Student: The target is a mobile element protein from Streptococcus: MSYSHLTITDRIKIETYLDLGLKPCQIASKLGVHKSTISRELSRCKNGYSASLAQEQYDHRAKQKGRKSRLTPK

The starting binder is a nanobody, numbered sequentially along its chain: QVQLQQSGGGLVQAGGSLRLSCAASGRTSSIGIVGWFRQAPGKEREFVGGIVLAVSIITYADSVRGRFTISRDDAKATVYLQMNSLKPEDTAVYYCATKGSYRYIKRAERYGIWGQGTQVTVSS

The predicted pose of the binder on its target:
Amino acid sequence: MSYSHLTITDRIKIETYLDLGLKPCQIASKLGVHKSTISRELSRCKNGYSASLAQEQYDHRAKQKGRKSRLTPK
Amino acid sequence: QVQLQQSGGGLVQAGGSLRLSCAASGRTSSIGIVGWFRQAPGKEREFVGGIVLAVSIITYADSVRGRFTISRDDAKATVYLQMNSLKPEDTAVYYCATKGSYRYIKRAERYGIWGQGTQVTVSS
């Protein structure tokens, strides 16, 4: 179980697994995270998931919170 | 701006092995996926296998799963296709190709840069 932020590498894996037809629960298993983490991540993109767009949306929200946080997953 | 140079291939008896190489030059950091395709005479180009480089996720066509293996040597900017247990139906021109995105790994029409092709002939 991870309680850290998803990395760009994690997002590229998510995009790849979606392309290969894996369902969100299977993707969660592959990454070692809860299904809710994947559901939340997929919602970052309105018109199809993209690792780059999801990362940009994450970075934008991190700036709006006004906090320095580590973006490295554990 | 990426160029691909293929090597390997040739004539081999059924049951034999060959290793194909796909060496990239130029802006190789822009490569997202390397795919292997093949085309037999009179047939459509078909997906063989591919690798998403950033995460080393590999997939194969069902017809070659368990017999072919994709590997990479980052120092040489080269991706390999190891073909084992070759069958006459594997006879084709083999192509490597690249694209910058991480989607549509099996869709030949989505690849923008192609190697020159190498003939693989498997005799019985």
């Amino acid at each position: 179980m991870s309680y850290s932020h998803l990395t760009i590498t994690d997002r590229i894996k998510i995009e790849t697994y979606l392309d290969l037809g894996l369902k969100p629960c299977q993707i969660a298993s592959k990454l070692g995270v809860h299904k809710s983490t994947i559901s939340r991540e997929l919602s970052r993109c309105k018109n199809g998931y993209s690792a780059s767009l999801a990362q940009e949306q994450y970075d934008h929200r991190a700036k709006q919170k006004g906090r320095k946080s580590r973006l490295t997953p554990k | 701006q990426v160029q691909l140079q293929q090597s390997g291939g040739g004539l081999v008896q059924a049951g034999g092995s060959l290793r194909l190489s796909c060496a990239a030059s130029g802006r190789t950091s822009s490569i997202g996926i390397v795919g292997w395709f093949r085309q037999a005479p009179g047939k459509e180009r078909e997906f063989v296998g591919g690798i998403v480089l950033a995460v080393s996720i590999i997939t194969y066509a069902d017809s070659v799963r368990g017999r072919f293996t994709i590997s990479r040597d980052d120092a040489k900017a080269t991706v390999y296709l190891q073909m084992n247990s070759l069958k006459p139906e594997d006879t084709a021109v083999y192509y490597c190709a690249t694209k910058g995105s991480y989607r549509y790994i099996k869709r030949a029409e989505r690849y923008g840069i192609w190697g020159q092709g190498t003939q693989v002939t498997v005799s019985s």

Tutor: None of these binders has been made or tested, so the structures and binding effects are all predictions.

Student: Would G32A, in the binder's CDR1, make it bind any differently from the starting design?

Tutor: Yes, it is predicted to bind more strongly. Neither residue keeps steady contact with the target, so contacts don't explain the gain. Alanine may stiffen the backbone helpfully. This mutant becomes the best design so far.

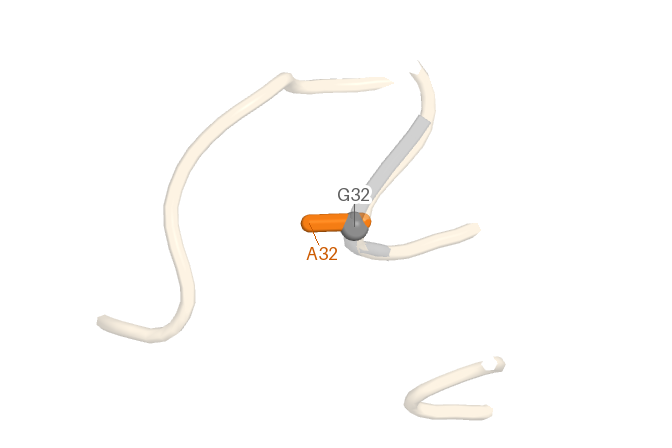
G32A, with no target residue near enough to draw; close-ups show the old side chain in gray, the new in orange and target residues in blue. In every panel, a dashed line is a polar contact in that particular model; some don't hold up in repeat predictions, and the text doesn't count them.

Student: If we add R103I, in CDR3, do we lose affinity?

Tutor: Yes, predicted affinity falls. Arginine lies against the target's E15, forms a salt bridge with it and hydrogen-bonds to the backbone of target Y49. Isoleucine rests against target E15 and D19 but offers these acids no polar partner, which probably explains the loss.

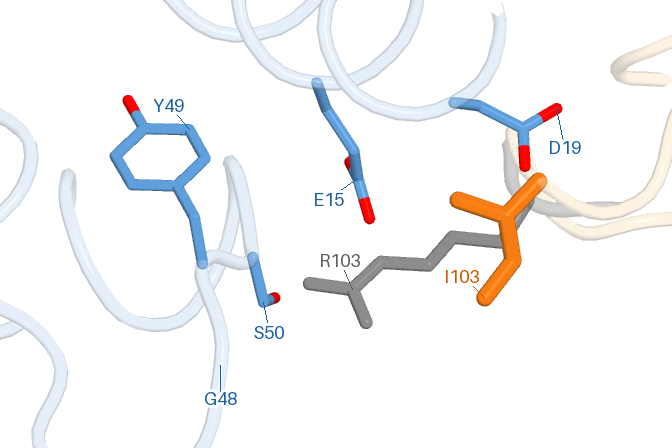
R103I with target E15, D19 and Y49.

Student: If the V52F mutant were made, in CDR2, would it lose grip?

Tutor: Yes, its modelled grip loosens. Valine sits against T16 on the target's helix. Phenylalanine also reaches target D19 and L20, but the binder's I57 loses contact with target K13. The ring may disturb its neighbors' fit.

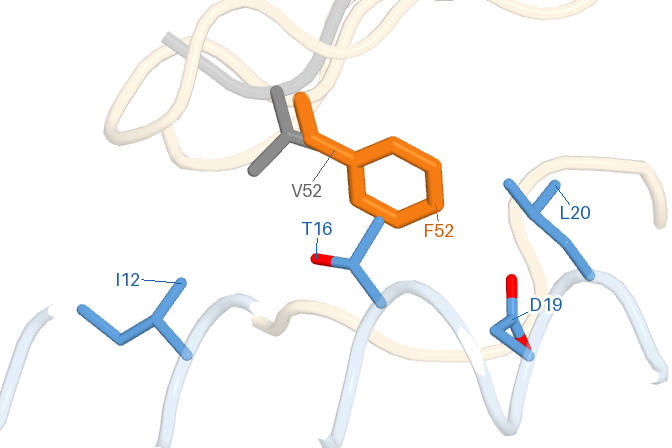
V52F with target I12, T16, D19 and L20.

Student: What does V52L do to affinity?

Tutor: It lowers predicted affinity sharply. Valine's contact with target T16 gives way to a complex that cannot be placed reliably. Since both larger side chains fare worse, I infer that this spot suits valine's compact shape.

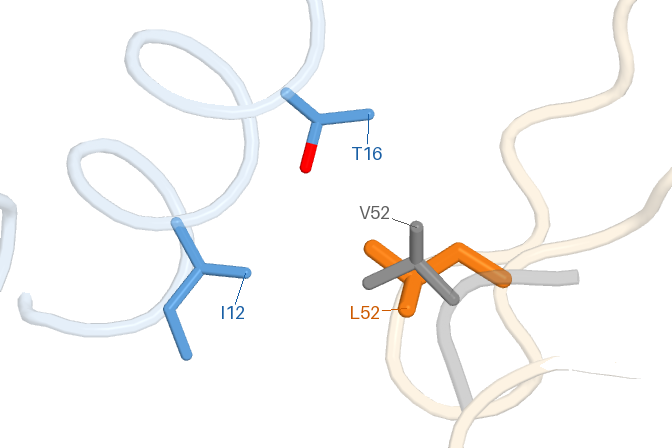
V52L with target I12 and T16.

Student: Say we engineer R103S into the binder. Gain, loss or no real change?

Tutor: A predicted gain. Serine gives up arginine's salt bridge and its bond to the target's Y49 backbone, and simply hydrogen-bonds to target E15. A short hydroxyl side chain may satisfy that acid without the cost of pinning down a long, flexible one. G32A/R103S is now the best design so far.

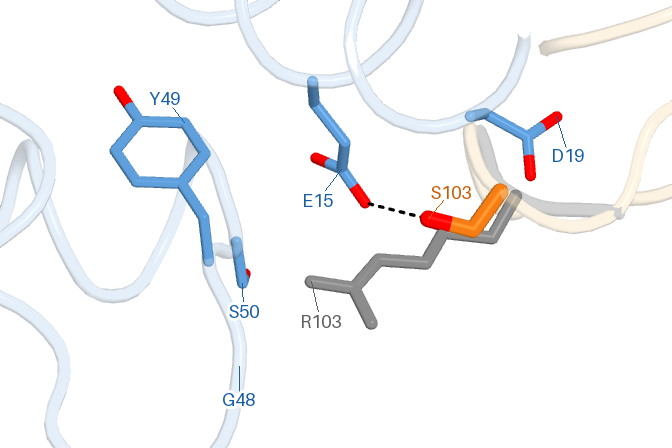
R103S with target E15, D19 and Y49.

Student: Would S103D count as an affinity-maturing change?

Tutor: No, it erodes computed affinity. In place of serine's hydrogen bond, aspartate puts a negative charge beside the target's negative E15, and the two presumably repel.

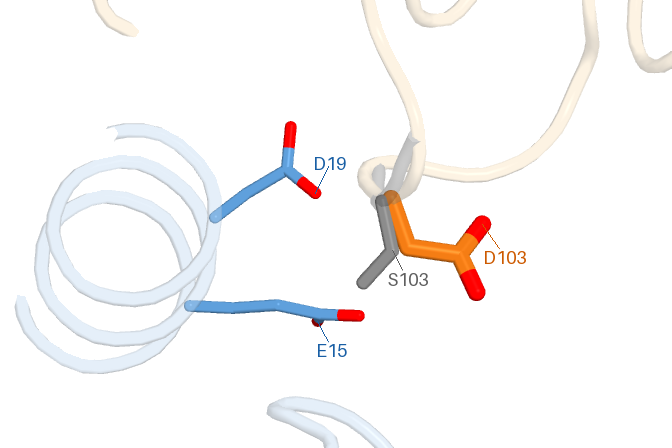
S103D with target E15 and D19.

Student: Would V55Q, in CDR2, bind any differently from the best design so far?

Tutor: Yes, it is predicted to bind far more weakly. Valine nestles against the target's I12 and K13, whereas the glutamine mutant has no trustworthy bound arrangement. A longer, polar side chain probably suits the hydrocarbon of those residues poorly.

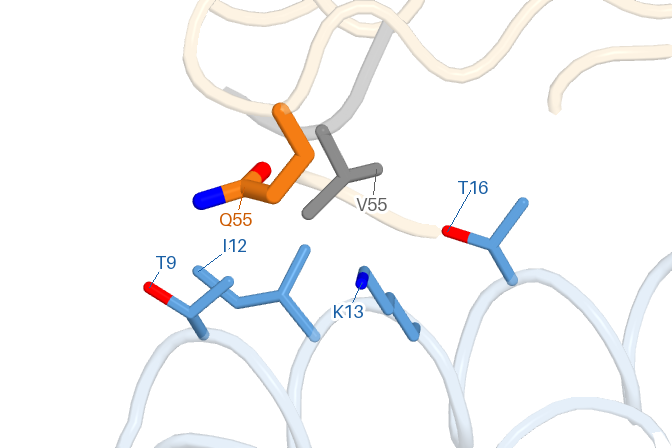
V55Q with target T9, I12, K13 and T16.

Student: If we make S56D next door, do we lose affinity?

Tutor: No, predicted affinity is kept. Neither serine nor aspartate engages the target steadily, which may be why the charge is tolerated. With nothing gained, serine stays.

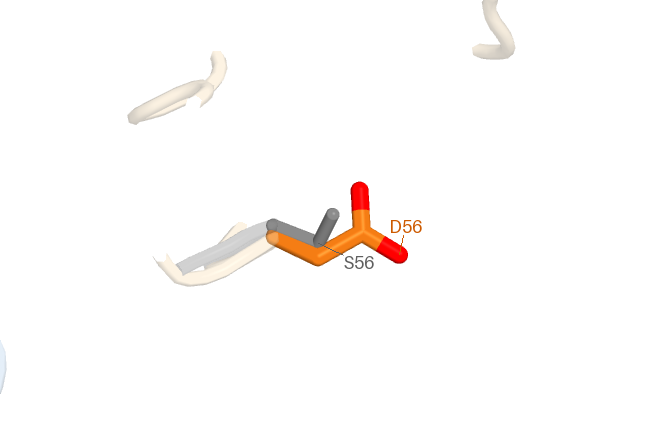
S56D, with no target residue close enough to show.

Student: Would Y102E, in CDR3, cost the binder its grip?

Tutor: Yes, its modelled grip loosens greatly. Tyrosine lies against the target's I12 and E15, while glutamate keeps only the I12 contact. Losing the broad ring and bringing an acid toward E15 could both contribute.

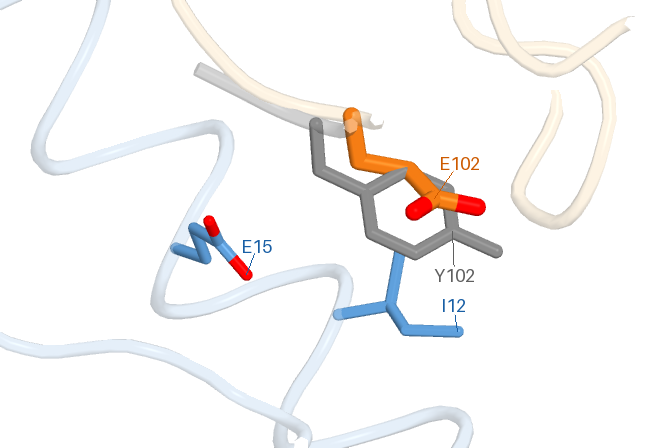
Y102E with target I12 and E15.

Student: What does G100S, in the same loop, do to affinity?

Tutor: Nothing meaningful; computed affinity holds steady. This position makes no lasting target contact with either residue, and the loop seems to accept a small side chain. Glycine stays.

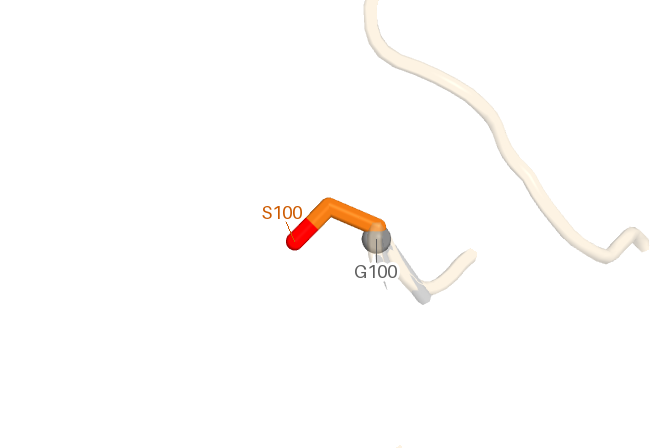
G100S, with no target residue within drawing range.

Student: Say we put in Y102W. Gain, loss or no real change?

Tutor: No real change is predicted. Tryptophan preserves tyrosine's contacts with target I12 and E15 and also reaches target A51, to no clear benefit. Taken with the glutamate mutant, this suggests that an aromatic face is what counts. Tyrosine stays.

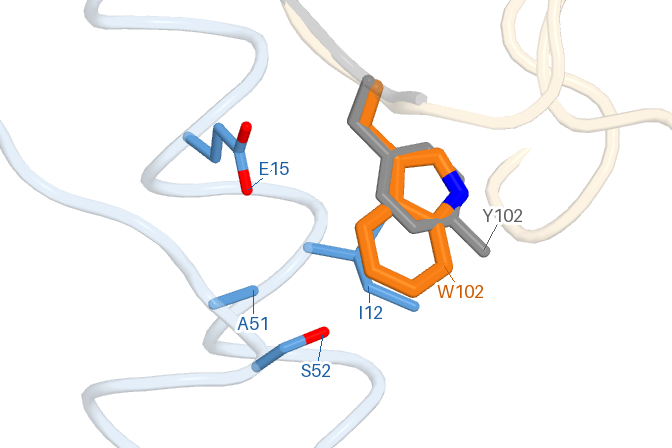
Y102W with target I12, E15 and A51.

Student: Would I57S, in CDR2, mature affinity?

Tutor: No, it erodes predicted affinity severely. Isoleucine spans the target's K13, T16 and Y17, and with serine no dependable complex emerges. A small polar residue probably cannot replace that hydrophobic cover.

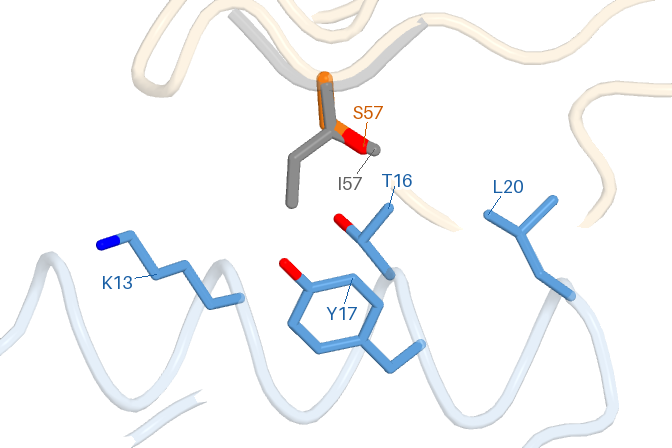
I57S laid onto the earlier design's pose, with target K13, T16, Y17 and L20.

Student: Would S103H bind any differently from the best design so far?

Tutor: Yes, more weakly in the prediction. Histidine retains a hydrogen bond to target E15, presses against it and adds a bond to the target's Y49 backbone. The contacts alone don't explain the loss, but arginine also reaches Y49 and trails serine, so bulk may carry a cost here.

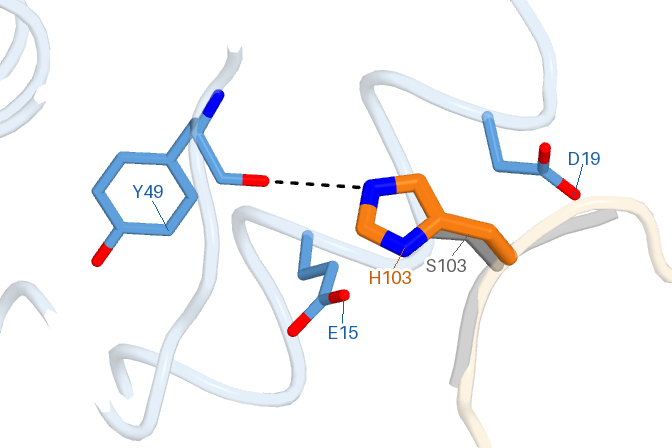
S103H with target E15, D19 and Y49.

Student: If we make I33A, in CDR1, do we lose affinity?

Tutor: Yes, computed affinity falls. Neither residue has a steady target contact to account for that. Isoleucine may support the binding loops from within the nanobody.

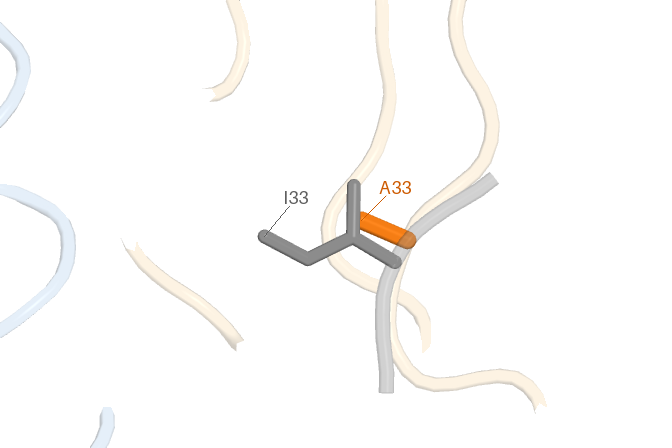
I33A, with no target residue near enough to appear.

Student: If the I57F mutant were made, would it lose grip?

Tutor: Yes, its predicted grip is far looser. Isoleucine's fit against target K13, T16 and Y17 is replaced by an uncertain docking. Phenylalanine is hydrophobic too, so shape apparently matters as well.

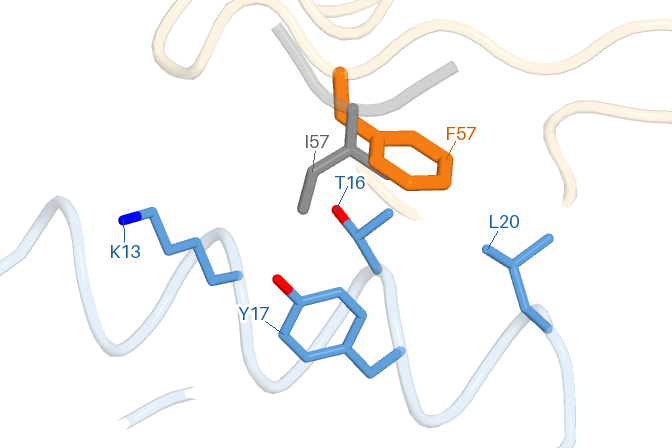
I57F with target K13, T16, Y17 and L20.

Student: And what does I57A do to affinity?

Tutor: It lowers modelled affinity steeply, again leaving no reliable bound structure. Alanine is probably too short to span target K13, T16 and Y17. Serine, phenylalanine and alanine together suggest a need for a medium-sized, branched hydrophobic side chain.

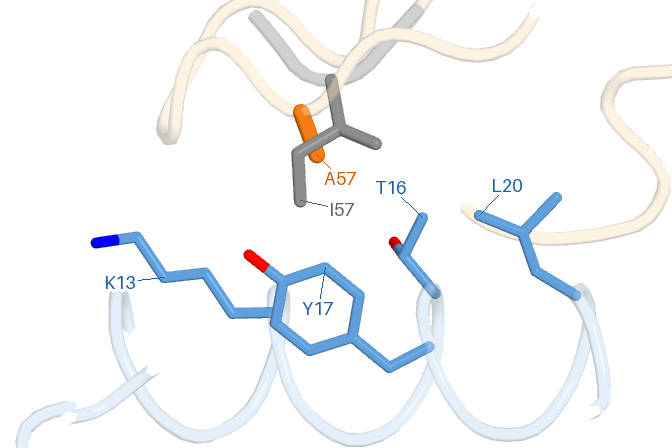
I57A with target K13, T16, Y17 and L20.

Student: Say we engineer I105M into CDR3. Gain, loss or no real change?

Tutor: No real change in predicted binding. Both residues hydrogen-bond to target D19 through their own backbone, which likely explains why the side chain can vary. Isoleucine stays.

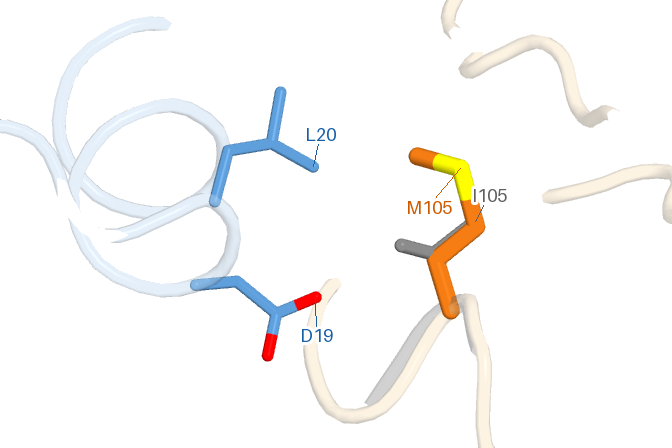
I105M with target D19 and L20.

Student: Which design comes out best overall?

Tutor: G32A/R103S, which is predicted to bind far better than the starting design, though its modelled interface is only moderately certain.

Its sequence is: QVQLQQSGGGLVQAGGSLRLSCAASGRTSSIAIVGWFRQAPGKEREFVGGIVLAVSIITYADSVRGRFTISRDDAKATVYLQMNSLKPEDTAVYYCATKGSYSYIKRAERYGIWGQGTQVTVSS

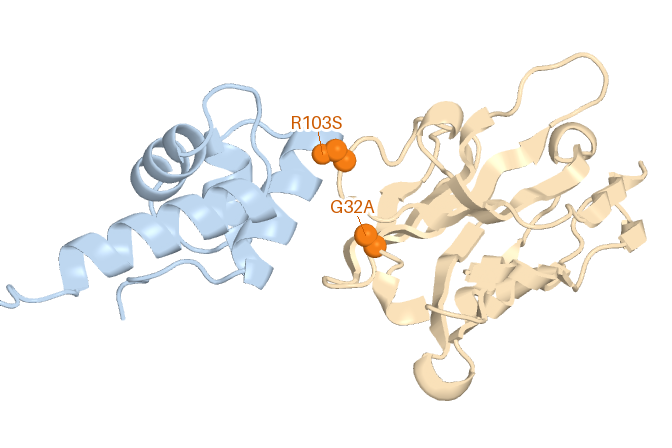
The final complex, with the target in pale blue, the binder in pale orange and the side chains changed from the start as orange spheres.

Student: So what does this target want from a binder?

Tutor: The predictions favor closely fitted nonpolar side chains from CDR2 along the target's helix: binder V52 on T16, V55 on I12 and K13, and I57 across K13, T16 and Y17. Nearby, binder T59 meets target L20, though no mutant probes it.

In CDR3, they favor tyrosine or tryptophan at 102, over target I12 and E15, and a small, neutral hydrogen-bond donor, serine, at 103 for E15. Binder residues 104 and 105 hold target D19 through their backbone. Away from the contacts, alanine at 32 and isoleucine at 33 are preferred.

They disfavor acids at 102 or 103, large or purely hydrophobic residues at 103, extra bulk at 52, a long polar residue at 55, and small or aromatic residues at 57. On this surface, touching more of the target does not by itself improve predicted binding.